The target was the aspartyl-tRNA synthetase from Alphaproteobacteria.

Target sequence: MAIRHLAAAAVSLALAGAACAAESRGPVTNLPLPRYVSMKAATGNVRRGPSLTHKIDWVFKRRGMPLEITAEYGHWRRVQDRDGAGGWVHYALLSGVRTVLVEEDMLTVHARPDTRAPVTAAFELGVVARLGECETEWCEISAGGYSGWAPKKKLWGVAPDELRE

Starting minibinder: QRVDEDGNRVEMGRVNGELLPVIRESEEVRKQPHLVDVDAPSQLSPAERAQDAAVKALKERVAAAGLTPAQAAKLYGDQ

Modelled complex:
């Protein structure tokens, strides 16, 4: 009981700590894994494996939808959405343009990364917005010709520790 | 206002008593599921069926050019 608990925790934490300190890189692109991208096309076939011979299980149907790449193989990327659903898509269907999914209904955004700064707009739950600058706790987002700063924790498509200029 | 390229629209609304621009999904986007389960190829649109041909053509161009997958990703998608 105690021996199993201590041995598993100690070994896992030490190795996980070292691995988490080192940035993982995709074997094809040498870009970070995992990383966020967006749908370039209005639709995208999602396959159970990384080739045209694999069955299409899903179709993504939202241009600009943020997705997380978790694996690379040749011309294919394994992606998942906010709910963990996904599979393999061809890289030509993806864009490096960063977007986020708004995770709070009527999310107010601010002129500066400060809750006391003037509110510039509100975003409905589920809106896909372009991702701008990010600080530790805040990112600037934009859609519909309006922009403002929102708490990172209210957005899906940006890592908690991600900084952007 | 009109719908932008990401499927969003803007309308003025009252939020906590303040009149603000409100960014919403367009009606078209809201009506469509973002992820659709496919049980059979007949459920695919013509554009979705054509994706395989476009991917095959790109694969052939990459092979003819002598590019590695990494080089091709940089030239054509970089994702």
């Amino acid at each position: 009981m105690a021996i199993r608990h201590l041995a598993a925790a100690a070994v896992s934490l030490a190795l996980a700590g070292a691995a988490c300190a080192a940035e993982s890189r995709g074997p094809v692109t040498n870009l970070p894994l995992p990383r966020y991208v967006s749908m370039k096309a209005a639709t995208g076939n999602v396959r159970r494996g990384p080739s045209l011979t694999h069955k299409i299980d899903w179709v993504f149907k939202r241009r600009g939808m943020p997705l997380e790449i978790t694996a690379e193989y040749g011309h294919w990327r394994r992606v998942q959405d906010r709910d963990g659903a996904g599979g393999w898509v061809h890289y030509a269907l993806l864009s490096g343009v960063r977007t986020v999914l708004v995770e709070e209904d009527m999310l107010t955004v601010h002129a500066r990364p400060d809750t006391r700064a003037p509110v510039t707009a509100a975003f409905e739950l589920g809106v896909v917005a372009r991702l701008g600058e990010c600080e530790t706790e805040w990112c600037e987002i934009s859609a519909g010709g309006y922009s403002g700063w929102a708490p990172k924790k209210k957005l899906w498509g940006v890592a908690p520790d991600e900084l952007r200029e | 206002q009109r719908v932008d390229e990401d499927g969003n629209r803007v309308e003025m609304g009252r939020v906590n008593g303040e009149l603000l621009p409100v960014i919403r999904e367009s009606e078209e986007v809201r009506k469509q599921p973002h992820l659709v389960d496919v049980d059979a190829p007949s459920q695919l649109s013509p554009a979705e069926r054509a994706q395989d041909a476009a991917v095959k053509a790109l694969k052939e161009r990459v092979a003819a050019a002598g590019l590695t997958p990494a080089q091709a990703a940089k030239l054509y998608g970089d994702q």

Every structure and change in binding here came from computational modelling, and none was measured.

## Trial 1: R24K, D52N, G77K

We began with R24K, D52N and G77K in the binder. R24 and D52 had formed salt bridges with the target's E124 and R47, while G77 only grazed its Y91. Predicted affinity was about the same, so the starting design remained the current lead. Both bridges disappeared, though a new one joined the binder's D39 to the target's K55 and may have compensated.

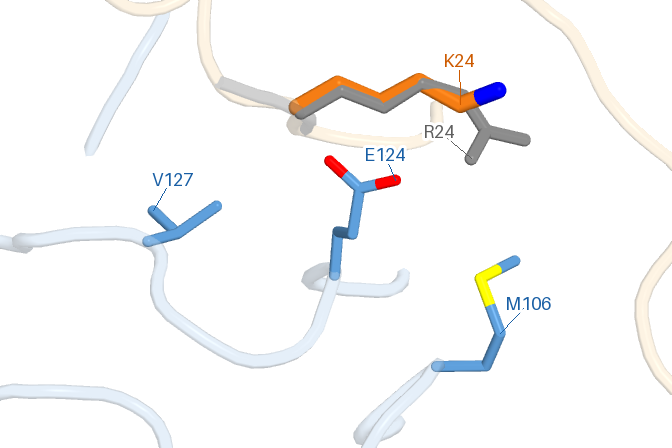
R24K near the target's M106, E124 and V127, with the old side chain gray, the new one orange and target residues blue. Dashes in these pictures mark polar contacts in a single prediction; some don't hold up in repeat predictions, and the text doesn't count them.

## Trial 2: V10T, Q32F, E48N

Next came V10T, Q32F and E48N. V10 had rested against the target's G144 and Y146, Q32 against its K61, and E48 had paired with that same lysine. The variant was predicted to bind about as well and was set aside. F32 lost contact, but T10 hydrogen-bonded to the target's G144 backbone, and N48 to its T43 and N45, perhaps offsetting the lost salt bridge.

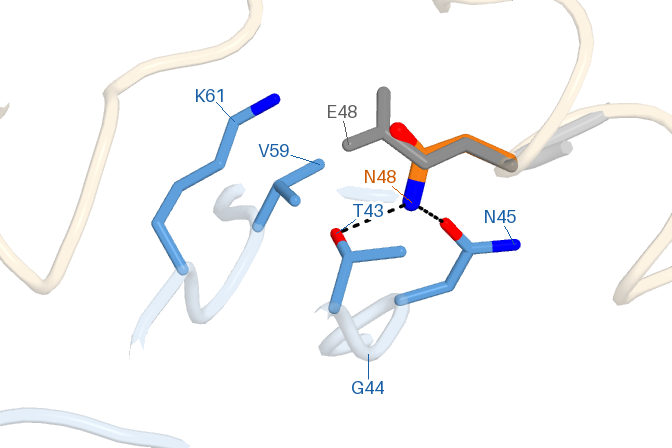
E48N beside the target's T43, N45, V59 and K61.

## Trial 3: I23D

I23D changed the binder's second strand, where isoleucine had nestled among the target's F123, V127, A143 and Y146 while its backbone paired with A122 and E124. The mutation was predicted to diminish binding drastically and was dropped. The complex could not be modelled reliably, so we cannot describe new contacts. Burying a charge among those nonpolar groups was probably too costly.

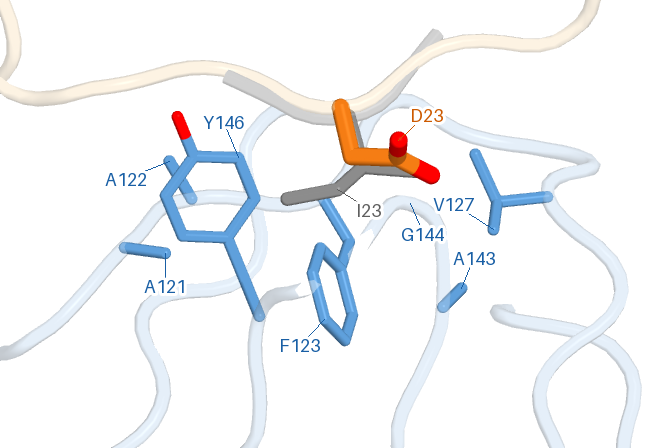
I23D with the target's F123, V127, A143 and Y146.

## Trial 4: R30Q, V38R, Y76E

This trial combined R30Q, V38R and Y76E. R30 had brushed the target's E124, V38 had lain against its D57 and W58, and Y76 against its Y91. Predicted affinity was lower than the current lead's. Q30 gained a hydrogen bond to the target's E124, but R38 left its W58 and E76 left its Y91. Losing those aromatic contacts may explain the decline.

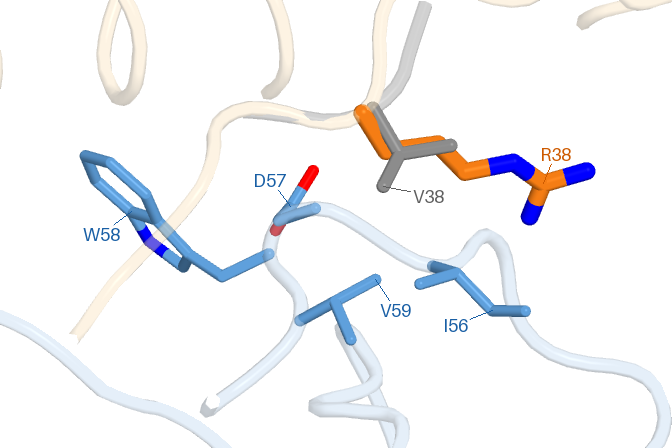
V38R alongside the target's I56, D57, W58 and V59.

## Trial 5: V22L

V22L lengthened a strand residue that had touched the target's M106. This design was predicted to bind more weakly and went no further. Leucine still reached that methionine, but the binder's I23 lost the target's V127, and hydrogen bonds faded elsewhere. Perhaps the β-branched valine held this strand in better position.

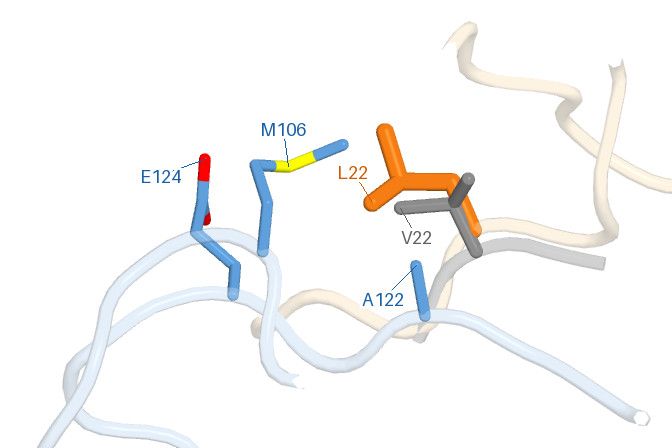
V22L near the target's M106, A122 and E124.

## Trial 6: E5F, P33L, A72V

Now consider E5F, P33L and A72V. E5 had made a salt bridge with the target's R130, P33 had skimmed its K61, and A72's backbone had hydrogen-bonded to its Y91. Together they were expected to reduce affinity, and none was kept. V72 traded its hydrogen bond for packing, and the target's R130 lost its bridges to binder positions 5 and 6, a plausible cause.

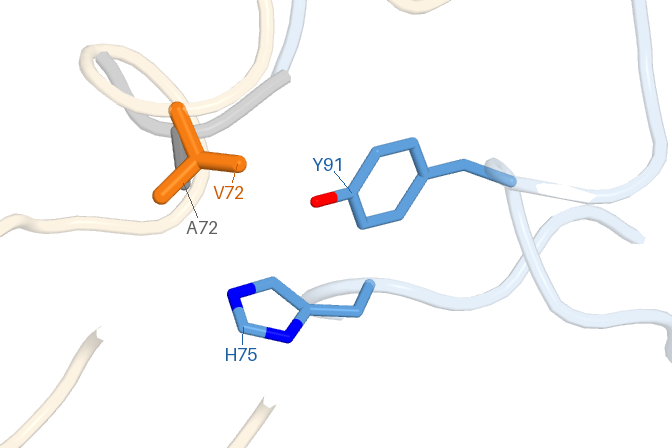
A72V next to the target's H75 and Y91.

## Trial 7: D52Q

D52Q neutralized a residue in the binder's second helix that had paired with the target's R47 and touched its L52. Predicted binding hardly changed, and the current lead stayed. Glutamine found no lasting partner, and the binder shifted on the target. As in trial 1, this salt bridge seemed dispensable.

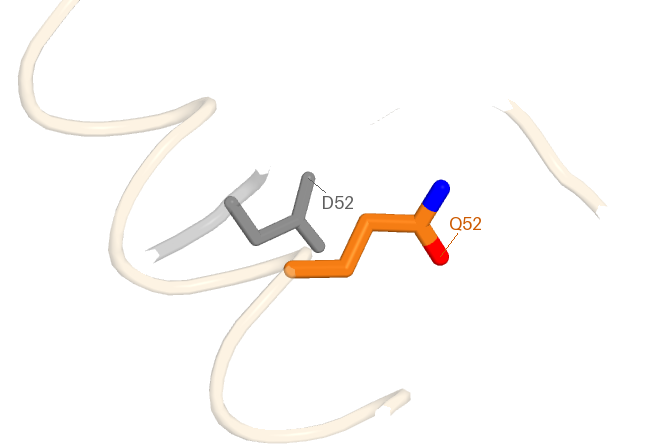
D52Q, with the old binder overlaid on the new pose and no target residue near enough to draw.

## Trial 8: N8L, R24K, V55N

Here N8L and V55N accompanied R24K. N8 had hydrogen-bonded to the target's V128 backbone, R24 had paired with its E124, and V55 had sat against its L52, W76 and H90. Binding was predicted to be weaker, so the set was discarded. L8 now touched the target's A143, and N55 its Y91. Since R24K was tolerated in trial 1, the likelier causes were N8's lost hydrogen bond or V55's lost hydrophobic packing.

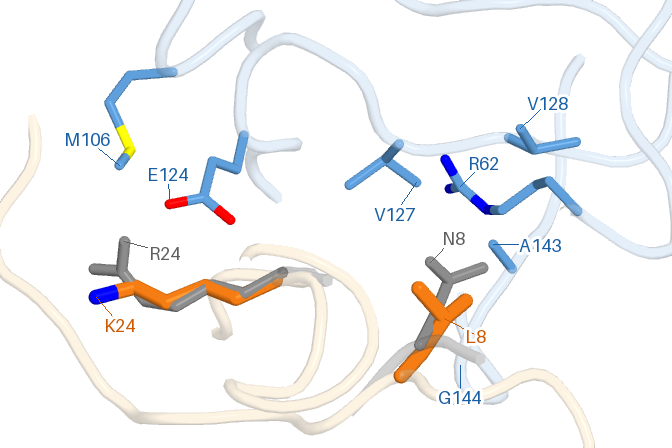
N8L and R24K near the target's E124, V127, V128 and A143.

## Trial 9: L20I, V29W, Q51T

The mutations were L20I, V29W and Q51T. L20 had contacted the target's V119 and V29 its R62, while Q51 had hydrogen-bonded to its T43 and N45. The combination was predicted to diminish binding and was dropped. The binder moved, with I20 meeting the target's A121 and W29 spanning its K61 and R62. T51 made no stable contact, possibly because threonine was too short, though any of the three could have mattered.

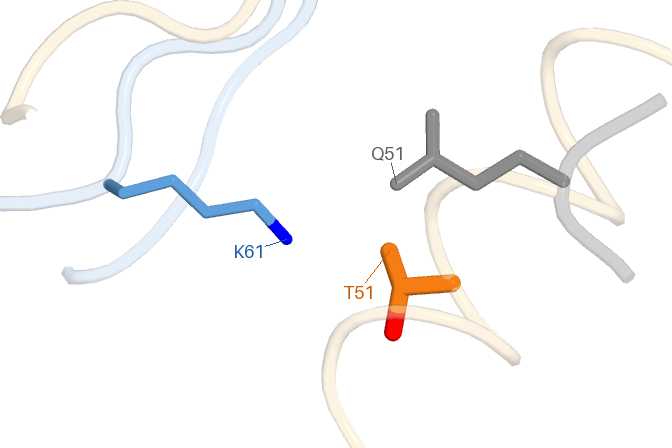
Q51T near the target's K61, with the old binder overlaid on the new pose.

## Trial 10: P33Y

P33Y replaced a loop proline that had only just reached the target's K61. Predicted affinity was far lower, and proline stayed. Tyrosine did contact the target's R62, M65 and L101, but the neighboring binder residue H34 lost its backbone pairing with K61 and its contact with M65. The added bulk or the loss of proline's rigidity probably disturbed the loop.

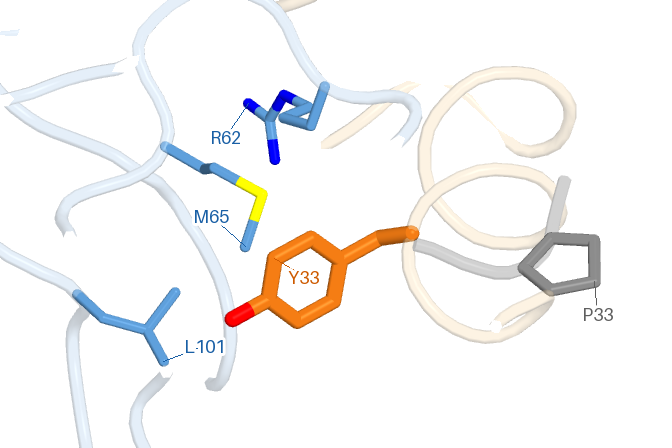
Tyrosine and proline at P33Y, beside the target's R62, M65 and L101.

## Trial 11: D6Y

D6Y altered a loop residue that had formed a salt bridge with the target's R130 and a backbone hydrogen bond with its R62. This variant was predicted to bind more tightly and became the current lead. Tyrosine kept the backbone bond, hydrogen-bonded to the target's R130 and spread across its G64, T99 and V128. The ring likely helped by covering surface that aspartate had left open.

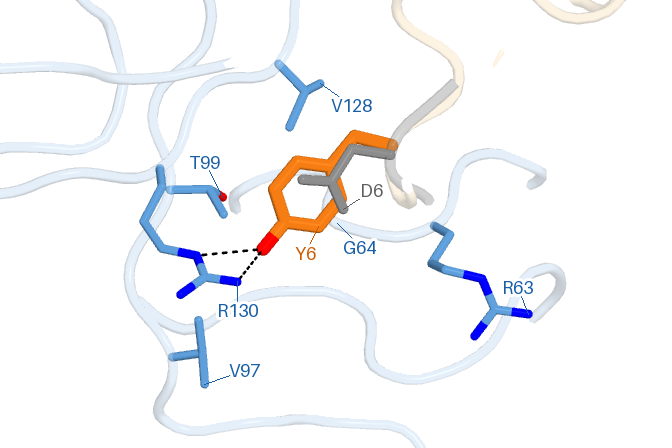
D6Y among the target's G64, T99, V128 and R130.

## Trial 12: H34Y

With Y6 in place, we come to H34Y. Histidine had touched the target's M65, hydrogen-bonded to its D81 and paired with its K61 backbone. Affinity was expected to stay similar, so H34 was retained. Tyrosine preserved those interactions and also reached the target's F60 and R62. Weakened contact between the binder's Q51 and the target's N45 may have cancelled any gain.

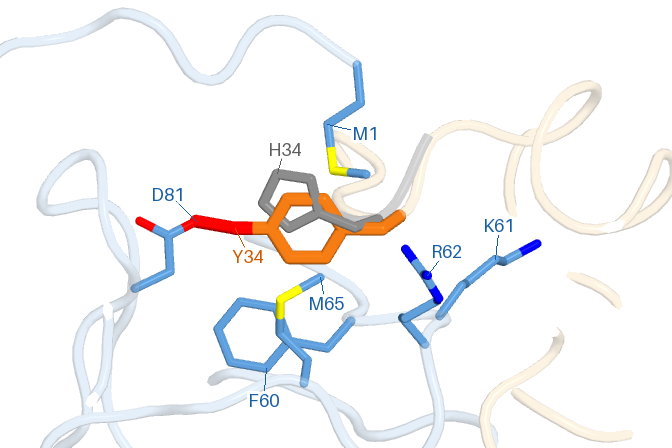
H34Y with the target's F60, K61, R62, M65 and D81.

## Trial 13: V62D

V62D put a charge in the second helix, where valine had made glancing contact with the target's H75. Predicted affinity was essentially unchanged, as was the current lead. Aspartate hydrogen-bonded to that histidine, but such a peripheral bond may have been worth little in competition with water.

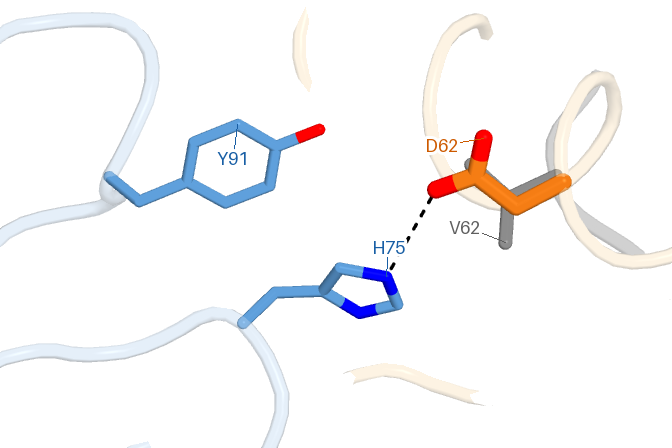
V62D near the target's H75 and Y91.

## Trial 14: E25I, K59D, D78E

This trial joined E25I, K59D and D78E. E25 had paired with the target's R62 but sat near its like-charged E124. K59 had lacked a stable partner, and D78 had paired with the target's K40 and contacted its S95 and G96. The trio was expected to enhance affinity, and all three entered the current lead.

I25 gave up the salt bridge but escaped the repulsion, and D59 hydrogen-bonded to the target's H90. The longer E78 bridged to the target's R35 and R77 and touched its V37, I69 and L94, despite approaching its E72. Better charge matching was a plausible reason, but no single mutation can take the credit.

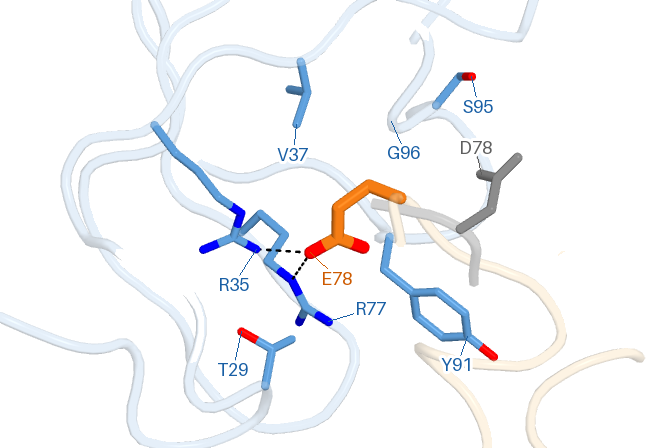
D78E amid the target's R35, V37, R77, S95 and G96.

## Trial 15: Y6F, H34K, D59L

Then came Y6F, H34K and D59L. Y6 had covered the patch around the target's V128, while H34 and D59 had hydrogen-bonded to its D81 and H90, respectively. The design was predicted to bind more weakly and was not kept. F6 matched tyrosine's contacts, but both hydrogen bonds vanished, and K34 also left the target's F60. That pointed toward positions 34 and 59 without separating them.

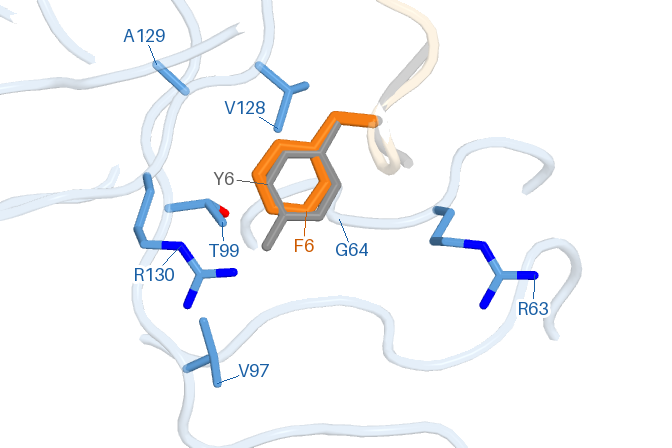
Y6F beside the target's G64, T99, V128 and R130.

## Trial 16: I25A, L35A, D37P

I25A, L35A and D37P all fell in strands. I25 had rested against the target's G126 and V127, L35 against its W58 and F60, and D37 against its W58. Predicted binding held about level, and the current lead stood. A35 and P37 still met the same aromatic rings, while A25 largely withdrew. Isoleucine's bulk at position 25 therefore seemed unnecessary.

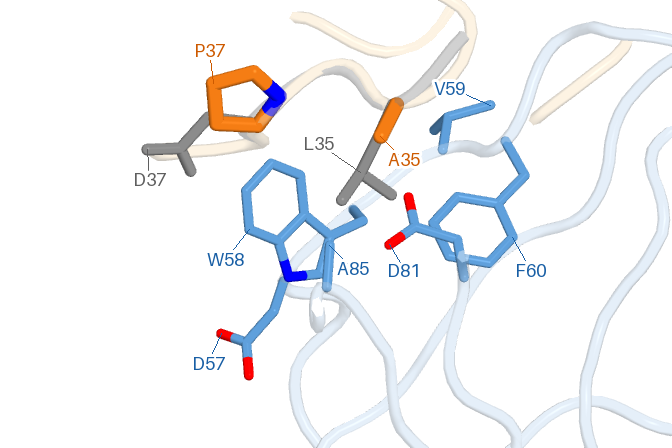
L35A and D37P alongside the target's W58, V59 and F60.

## Trial 17: Y6W

Y6W enlarged the ring that had lain against the target's G64, T99, V128 and R130. Affinity was predicted to be comparable, so tyrosine stayed. Tryptophan also reached the target's R63, V97 and A129 but lost the backbone hydrogen bond to its R62, perhaps an even trade.

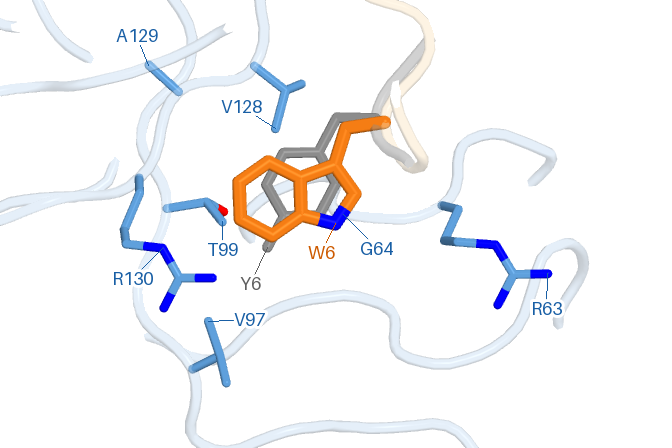
Y6W among the target's R63, G64, V97, V128 and R130.

## What the predictions favored

The best design came from trial 14 and carried D6Y, E25I, K59D and D78E. It was predicted to bind far more tightly than the starting design, with a confidently modelled interface.

Final sequence: QRVDEYGNRVEMGRVNGELLPVIRISEEVRKQPHLVDVDAPSQLSPAERAQDAAVKALDERVAAAGLTPAQAAKLYGEQ

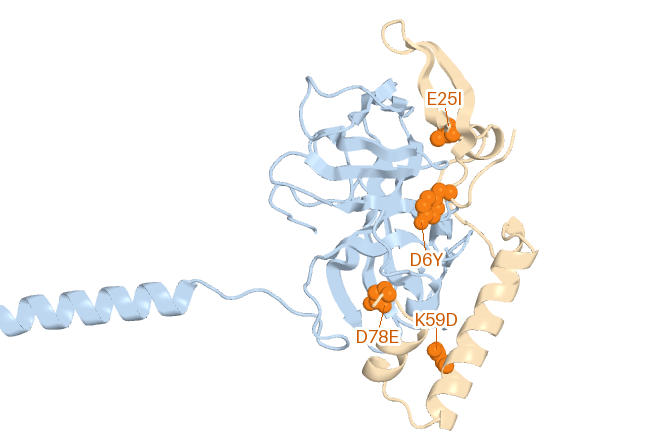
The final complex, with the target pale blue, the binder pale orange and the mutated side chains as orange spheres.

So what did this target want? The predictions favored backbone pairing along two stretches: binder residues 21 to 25 against the target's A122 and E124, and binder residues 34 to 38 against its D57, V59 and K61. In the first, they favored a hydrophobic I23 and a compact V22. In the second, they accepted histidine or tyrosine at position 34, each hydrogen-bonding to the target's D81. They also favored an aromatic ring at binder position 6, beside the target's V128 and R130.

As a group, the binder's uncharged residue 25, its D59 facing the target's H90 and its E78 reaching the target's R35 and R77 improved predicted binding. More tentatively, the models favored keeping the binder's N8 and Q51 for hydrogen bonds and its V38, V55 and Y76 for packing, while the salt bridges at positions 24, 48 and 52 looked replaceable. Above all, the predictions argued against aspartate at binder position 23 and against tyrosine in place of P33, where extra contacts came at the expense of backbone pairing.